# Designing a minibinder against archaeal translation initiation factor 1A

The target is translation initiation factor 1A from Archaea, a small protein that helps the ribosome begin protein synthesis.

Target sequence: MKRKQQHKPIKHNASAEQPQFLRLPKSNEVLGIVIQRLANKHFYVKCSDGKVRLCRMPGSFKFKKMWVRENSIVIVEIPPIQGNIKGEIVYSYNDVGKSKLEERKLLDFVNLL

The binder is a helical protein of 91 residues.

Starting sequence: QRKITKKDLKELTKIADIMLEVIDDYKNGKGKTSWVKDFSKKEFKEMMDELFEIAEDEIAEVLSENKKDKDFRKVLNKFSIANKKKEKILN

Modelled complex:
């Protein structure tokens, strides 16, 4: 099934919240790549803001059928407390979503080790 | 309390090995987890505290029934070594 582009808006400078099938991080969220799975539903995640966070999957994650493993590209929600080292995984991209992120150059942080 | 499984031992060992690797890479500025080289001491401490909390929760579930288990004691020794190395950096 080919994706639909309903509208080609002006450049993404101020109003770039697009009605696309590609989920992008909100203001309290960052992109991340899962470095390693830990016990007890925890993962090390390298995030697009340059921080590595210990991230958890919430209990409801099972009902959303998200699949998170090493090298998964995810969205991490930053908590108000200890947000420099903690996070919560709220979305996991499939291969199509990952390719779209690459096209937009949103995955350059992955190689900044 | 419950008997420790091979899966439990693998998970605990993995956490301990991650701790040791993070500590070494923080000191040396290179390695698989070299991203920690830029952590402040506060951030390093917070990361290590969180890793220990995860491990302690699982250890607490199995500790009393498995005190004599050779493999469990080996894992506990790894956590003890990691804690000593962490404290050496923080103090």
């Amino acid at each position: 099934m080919k994706r639909k582009q309903q509208h080609k808006p002006i450049k993404h400078n101020a109003s770039a919240e697009q009605p696309q099938f590609l989920r992008l991080p909100k203001s309290n969220e960052v992109l991340g790549i899962v470095i390693q799975r830990l016990a007890n539903k925890h993962f090390y995640v390298k995030c697009s803001d340059g921080k590595v966070r210990l991230c958890r999957m919430p209990g409801s994650f099972k009902f959303k059928k998200m699949w998170v493993r090493e090298n998964s590209i995810v969205i991490v929600e930053i908590p108000p407390i200890q947000g420099n080292i903690k996070g919560e995984i709220v979305y996991s991209y499939n291969d199509v979503g990952k390719s779209k992120l690459e096209e937009r150059k949103l995955l350059d942080f992955v190689n900044l080790l | 309390q419950r008997k420790i499984t091979k899966k439990d031992l693998k998970e605990l060992t993995k956490i301990a090995d991650i701790m040791l690797e993070v500590i070494d890479d923080y000191k040396n500025g290179k390695g698989k987890t070299s991203w920690v080289k830029d952590f402040s001491k506060k951030e390093f401490k917070e990361m290590m505290d969180e890793l220990f909390e995860i491990a302690e929760d699982e250890i607490a579930e199995v500790l009393s029934e498995n005190k004599k288990d050779k493999d469990f004691r080996k894992v506990l020794n790894k956590f003890s070594i990691a804690n000593k190395k962490k404290e050496k950096i923080l103090n």

The site comprises target strand residues I35 to A39, H42, Y44, V52, L54 and K86, along with loop residues Q82, N84 and I85. It mixes nonpolar surface with polar and positively charged side chains. Every structure and binding outcome here comes from computation, not measurement.

Each candidate is made from, and compared with, the best design so far, called the parent. Residues belong to the binder unless marked as the target's.

## E11D and M47K

In helix 1, E11 forms a salt bridge with target R37. In helix 3, M47 rests against target Y44. With E11D and M47K, the prediction is a much worse binder.

The candidate has no reliable placement on the target. Aspartate may be too short for the salt bridge, or lysine may bring charge into a nonpolar contact. The two effects cannot be separated.

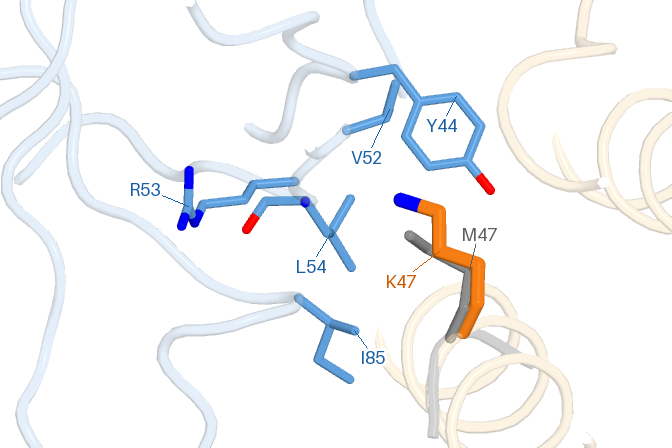
M47K, laid onto the parent's pose near target Y44, L54 and I85, with the old side chain gray, the new one orange and target residues blue. In every panel, a dashed line is a polar contact in that particular model; some don't hold up in repeat predictions, and the text doesn't count them.

## K14W

K14, in helix 1, touches target Q36 and hydrogen bonds to the backbone of target R37, close to that residue's like charge. For K14W, the predicted binding verdict is unfavorable.

No dependable pose emerges. Tryptophan removes the charge repulsion, but its rigid ring probably cannot reproduce the backbone hydrogen bond made by a slender, flexible side chain.

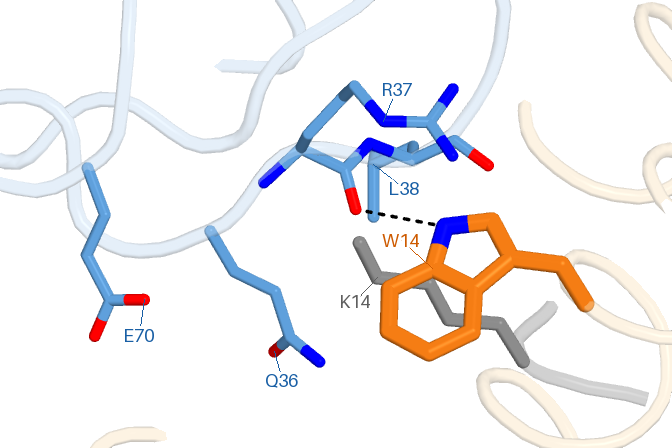
K14W beside target Q36, R37, L38 and E70.

## F39L

F39 lies in a loop and only grazes target V52. As long as F39L is included, the binder is expected to outbind the parent, so this candidate becomes the new parent.

L39 just brushes target I85, while L51 gains contact with target L54. The smaller side chain may let helix 3 settle differently, since its own contact explains little.

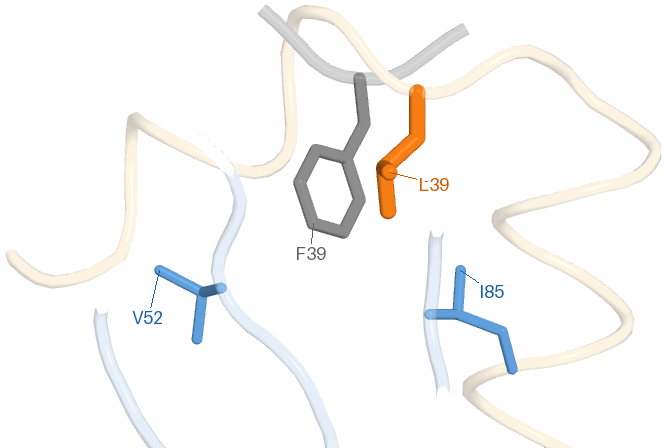
F39L with target V52 and I85.

## L51Y

L51, in helix 3, now leans on target L54. The binder with L51Y should bind far less avidly than the parent, according to the prediction.

Its position on the target becomes uncertain. A large ring with a polar hydroxyl probably fits poorly in the space that leucine occupies.

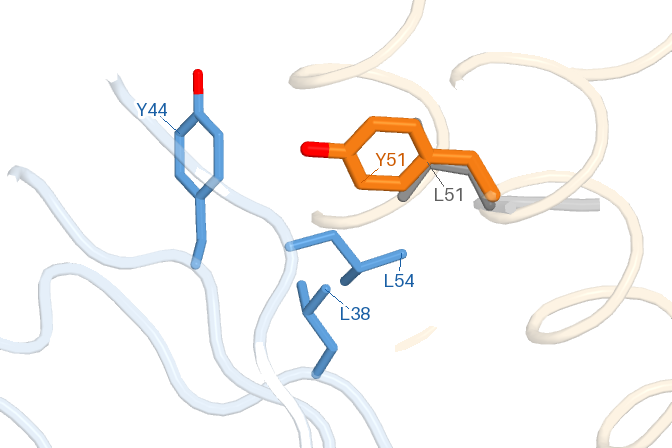
L51Y near target L38, Y44 and L54.

## E11H and E50R

E11 pairs with target R37. E50, in helix 3, touches target L54 and forms a salt bridge with target K86. With E11H and E50R, the computed result is probably a much worse binder.

The model finds no convincing complex. Both replacements remove an acid facing a positive target residue, and arginine may add repulsion from target K86, though neither is tested alone.

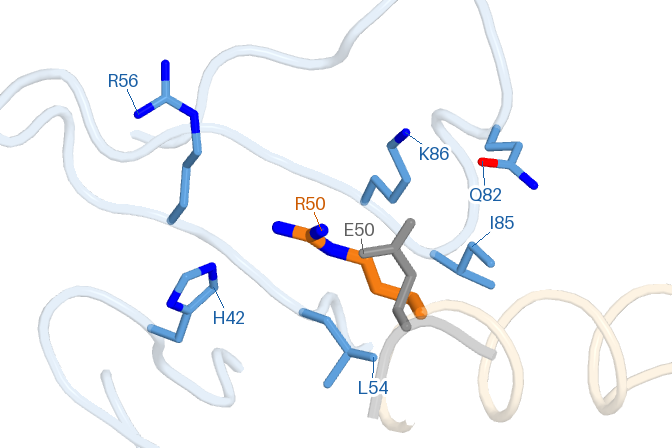
E50R among target L54, R56, I85 and K86.

## L39A and E50D

L39 makes only glancing contact with target I85, while E50 meets target L54 and K86. Looking at L39A with E50D, the predicted verdict is strongly unfavorable.

Again the pose is unresolved. Alanine may leave the loop poorly supported, and aspartate offers less reach and less nonpolar surface than glutamate. Either could be responsible.

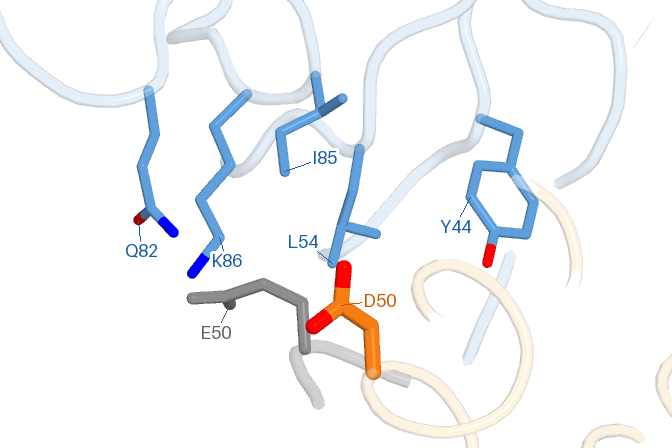
E50D near target L54, I85 and K86.

## K14R and I15L

In this parent, K14 touches target Q36, hydrogen bonds to the target R37 backbone and forms a salt bridge with target E70. Its helix 1 neighbor I15 lies against target L38. With K14R and I15L included, the binder is predicted to outbind the parent by a wide margin, and both are carried forward.

R14 lies along target R37 and hydrogen bonds to the backbone of both target R37 and L38. L15 keeps the contact with target L38, and V22 meets target Y44. Arginine's broad array of hydrogen bond donors plausibly suits this strand despite the nearby like charge, but leucine may share the credit.

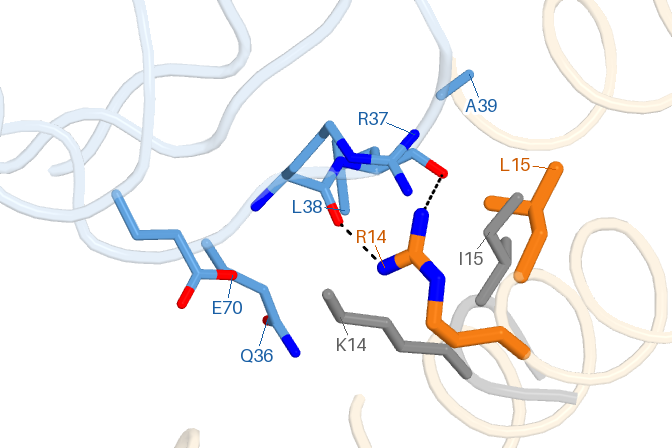
K14R and I15L beside target Q36, R37, L38 and A39.

## E43V and E50D

E43, in helix 3, hydrogen bonds to target N84 and touches target I85. E50 still meets target L54 and K86. The binder with E43V and E50D is expected to bind much less avidly than the parent.

D50 retains both contacts, including the salt bridge, but V43 loses the hydrogen bond and scarcely reaches target I85. E46 parts from target Q82, M47 from target I85, and V22 from target Y44. A loosened hold on the target loop is a likely cause, to which either replacement could contribute.

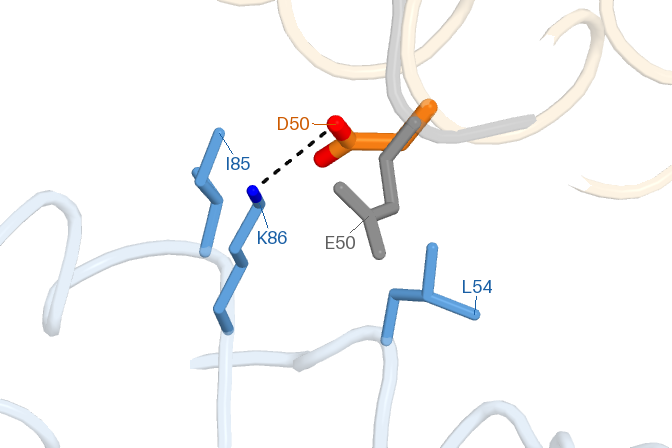
E50D with target L54, I85 and K86.

## R14N and E50L

R14 bonds to the backbone of target R37 and L38, and E50 pairs with target K86. The combination of R14N and E50L is probably a neutral change in predicted binding, so the parent stands.

N14 keeps only the bond to target L38. L50 gives up the salt bridge and nestles against target I85 and K86, while M47 gains target L54 and E46 leaves target I85. A loss at one position may be cancelling a gain at the other.

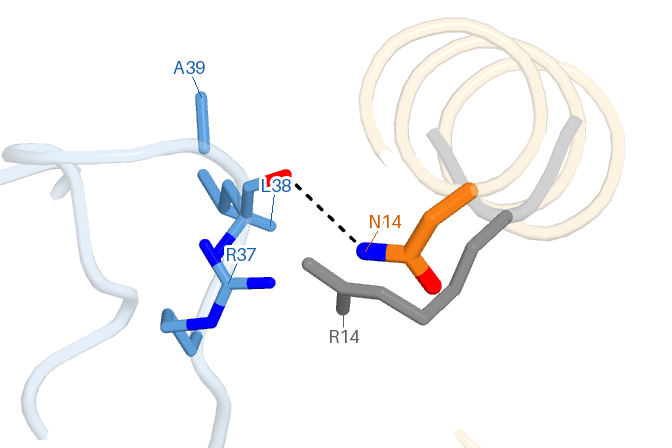
R14N beside target R37, L38 and A39.

## L51A

L51 rests on target L54. For L51A, the computed binding verdict is neutral, and the parent is kept.

A51 only skims target L38, Y44 and L54. Elsewhere, R14 trades its bond to target L38 for a salt bridge with target E70, and W35 and M47 gain target I35 and R53, respectively. V22 leaves target Y44, and E43 loses its hydrogen bond. The interface appears to adjust to a small residue here more easily than to a large one.

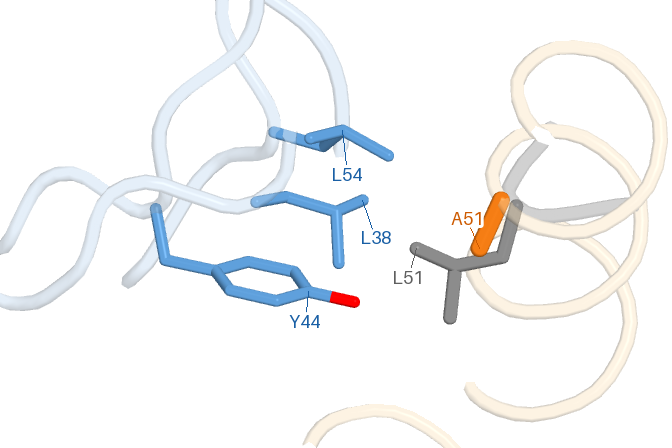
L51A near target L38, Y44 and L54.

## Q1N and E50L

Q1, at the amino terminus, has no lasting target contact, while E50 touches target L54 and pairs with target K86. With Q1N and E50L included, the binder is predicted to outbind the parent, and it becomes the new parent.

N1 also stays clear of the target. As before, L50 meets target I85 and K86, M47 gains target L54, and E46 leaves target I85. E50L is the likelier contributor, although it is not isolated: lysine has a long hydrocarbon stem, and covering it may be worth more than an exposed salt bridge. The result also suggests that R14N offset this gain earlier.

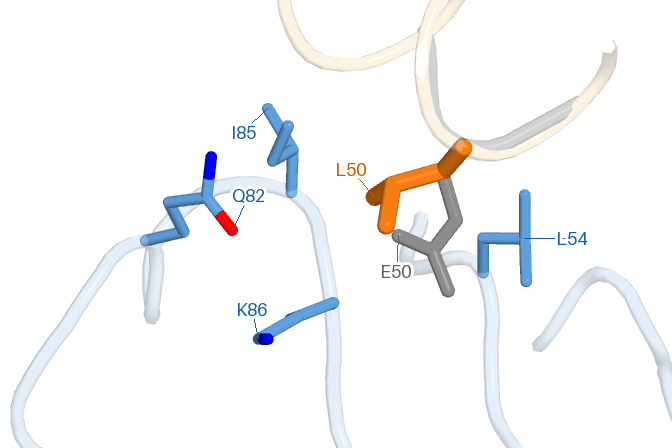
E50L among target L54, Q82, I85 and K86.

## I18V

I18, in helix 1, sits against target Q36 and L38. The binder with I18V is predicted to bind less avidly than the parent.

V18 keeps both contacts, but R14 loses its backbone hydrogen bonds. Removing one methylene group may shift the helix enough to misalign the arginine a turn away.

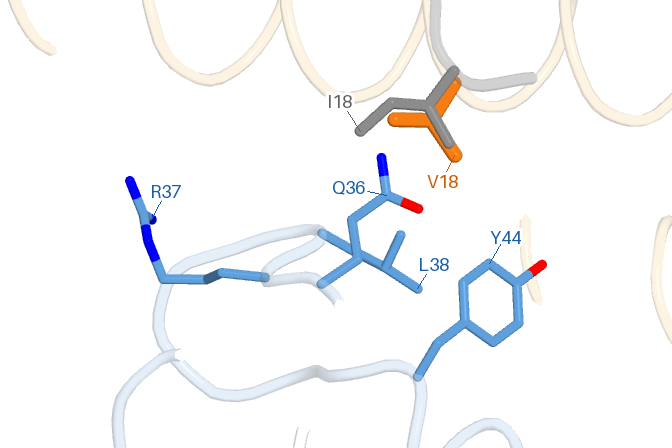
I18V with target Q36, R37, L38 and Y44.

## L51W

L51 still contacts target L54. L51W is probably a much worse binder, by the model's estimate.

W51 reaches target L38 and Y44 instead, and L50 picks up target L54. However, I18 loses target L38, and E43 loses target N84 and I85. As with tyrosine, bulk seems to be the difficulty, with the ring displacing contacts on two helices.

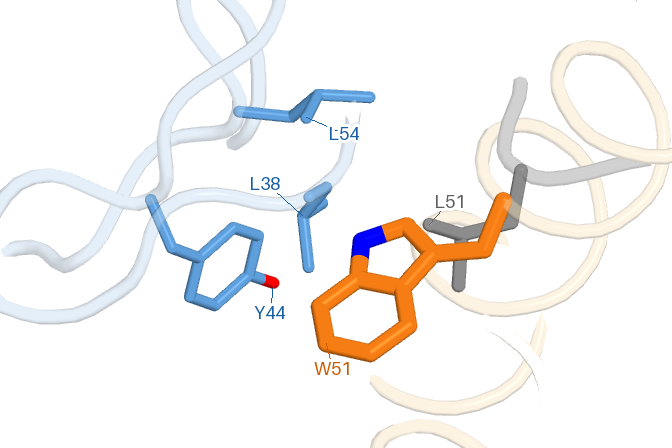
L51W near target L38, Y44 and L54.

## I18Q and E46D

I18 touches target Q36 and L38, and E46, in helix 3, touches target Q82. Looking at I18Q with E46D, the predicted verdict is unfavorable.

Q18 hydrogen bonds to the target R37 backbone and keeps target L38, but leaves target Q36. D46 only grazes target Q82 and I85, and M47 loses target Y44 and L54. The new hydrogen bond apparently does not repay the lost packing, whichever replacement causes that loss.

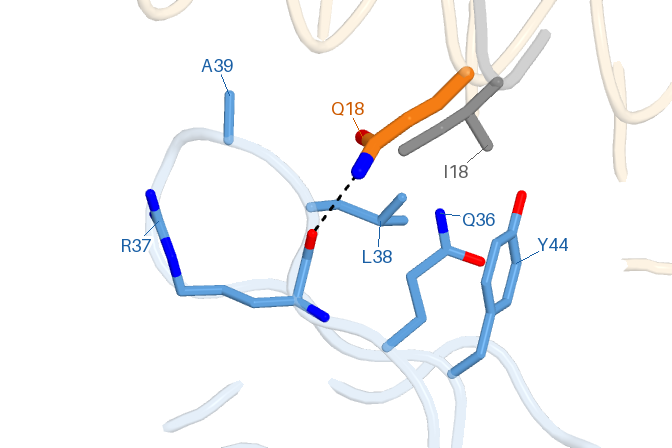
I18Q beside target Q36, R37, L38 and Y44.

## T33F and L51A

T33, in a loop, makes slight contact with target Q36, and L51 meets target L54. With T33F and L51A included, the binder is expected to track the parent closely, so neither is retained.

F33 lies against target Q36, while A51 again skims target L38, Y44 and L54. E46 moves from target Q82 to I85, and M47 loses target L54. Since L51A alone was neutral in an earlier parent, the added ring probably contributes little.

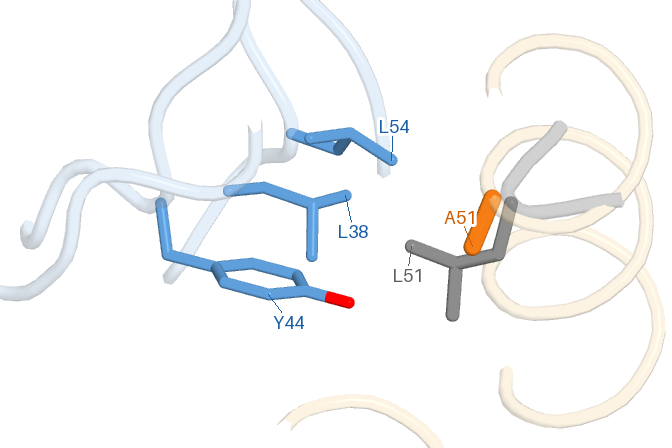
L51A with target L38, Y44 and L54.

## M47L and L51I

M47 spans target Y44, L54 and I85, and L51 adjoins target L54. The binder with M47L and L51I should, in the model, bind far less avidly than the parent.

L47 keeps only target L54, I51 turns to target L38 and Y44, and E46 shifts from target Q82 to I85. Both replacements stay nonpolar, so shape is the likely issue. Leucine lacks methionine's reach, and isoleucine branches close to the backbone.

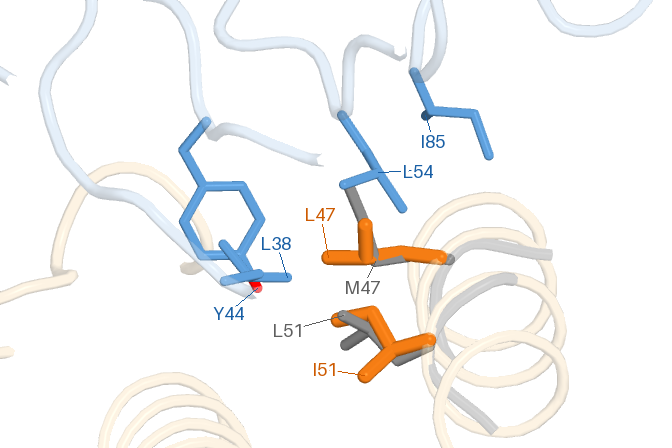
M47L and L51I among target L38, Y44, L54 and I85.

## W35V

W35, in helix 2, covers target Y44 and V52. With W35V, the prediction is a much worse binder.

V35 reaches only target V52, and E46 loses target Q82. Valine is probably too small to replace the broad surface that tryptophan presents to the target tyrosine.

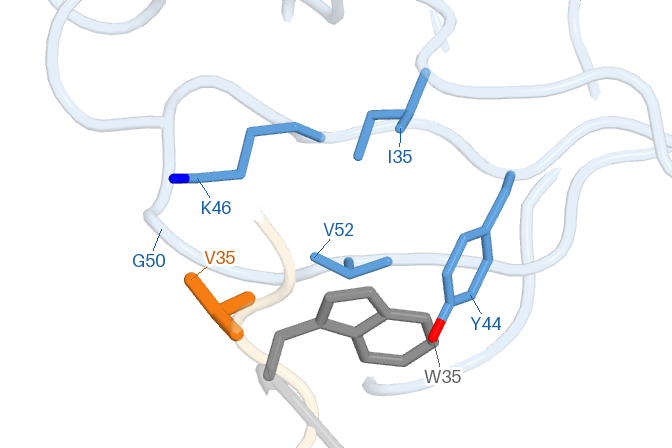
W35V near target I35, Y44 and V52.

## L39Y and M47I

L39 brushes target I85, and M47 contacts target Y44, L54 and I85. For L39Y with M47I, the computed verdict is strongly unfavorable.

Y39 adds a hydrogen bond to the target V52 backbone, but I47 no longer reaches target I85. E43 loses its bond to target N84, and E46 moves from target Q82 to I85. Either a ring restored at position 39 or a branched residue at 47 could unsettle the contact with the target loop.

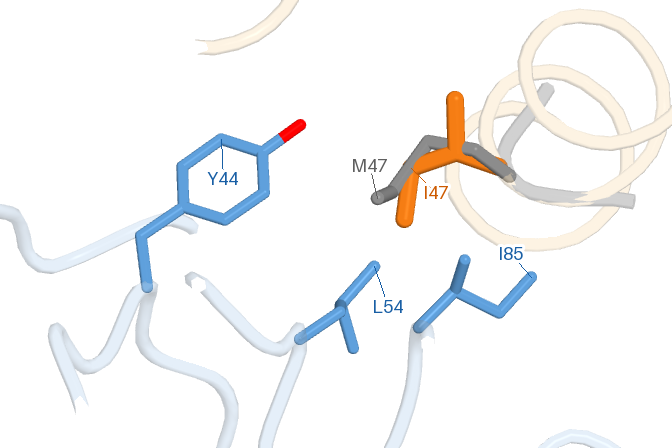
M47I with target Y44, L54 and I85.

## The final design

The best design carries Q1N, K14R, I15L, F39L and E50L. It is predicted to bind far better than the start, and its interface is modelled with confidence.

Final sequence: NRKITKKDLKELTRLADIMLEVIDDYKNGKGKTSWVKDLSKKEFKEMMDLLFEIAEDEIAEVLSENKKDKDFRKVLNKFSIANKKKEKILN

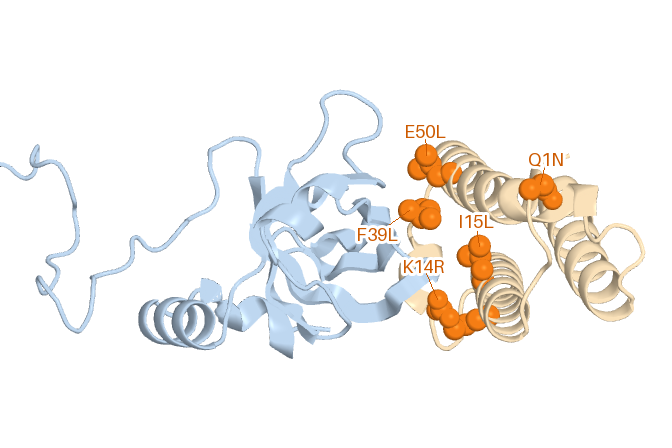
The final complex, with the target pale blue, the binder pale orange and side chains that differ from the start as orange spheres.

## What the target wants

Along target Q36 to L38, the predictions favor arginine at binder position 14 for backbone hydrogen bonds, flanked by leucine at 15 and isoleucine at 18. Glutamate at 11 complements target R37, though it was never changed alone.

Across target Y44, V52 and L54, they favor a large aromatic at 35 and a long, flexible methionine at 47, the latter judged only from paired replacements. Position 51 accepts leucine or alanine. I54 contacts target H42 and L54 but is untested. Around target Q82 to K86, the favored set is glutamate at 43 and 46, with leucine at 39 and 50.

The predictions argue against aromatic bulk at 14 or 51 and smaller side chains at 18 or 35. Less directly, they disfavor arginine or aspartate at 50. A new hydrogen bond or contact appears useful only when the surrounding interface stays well fitted.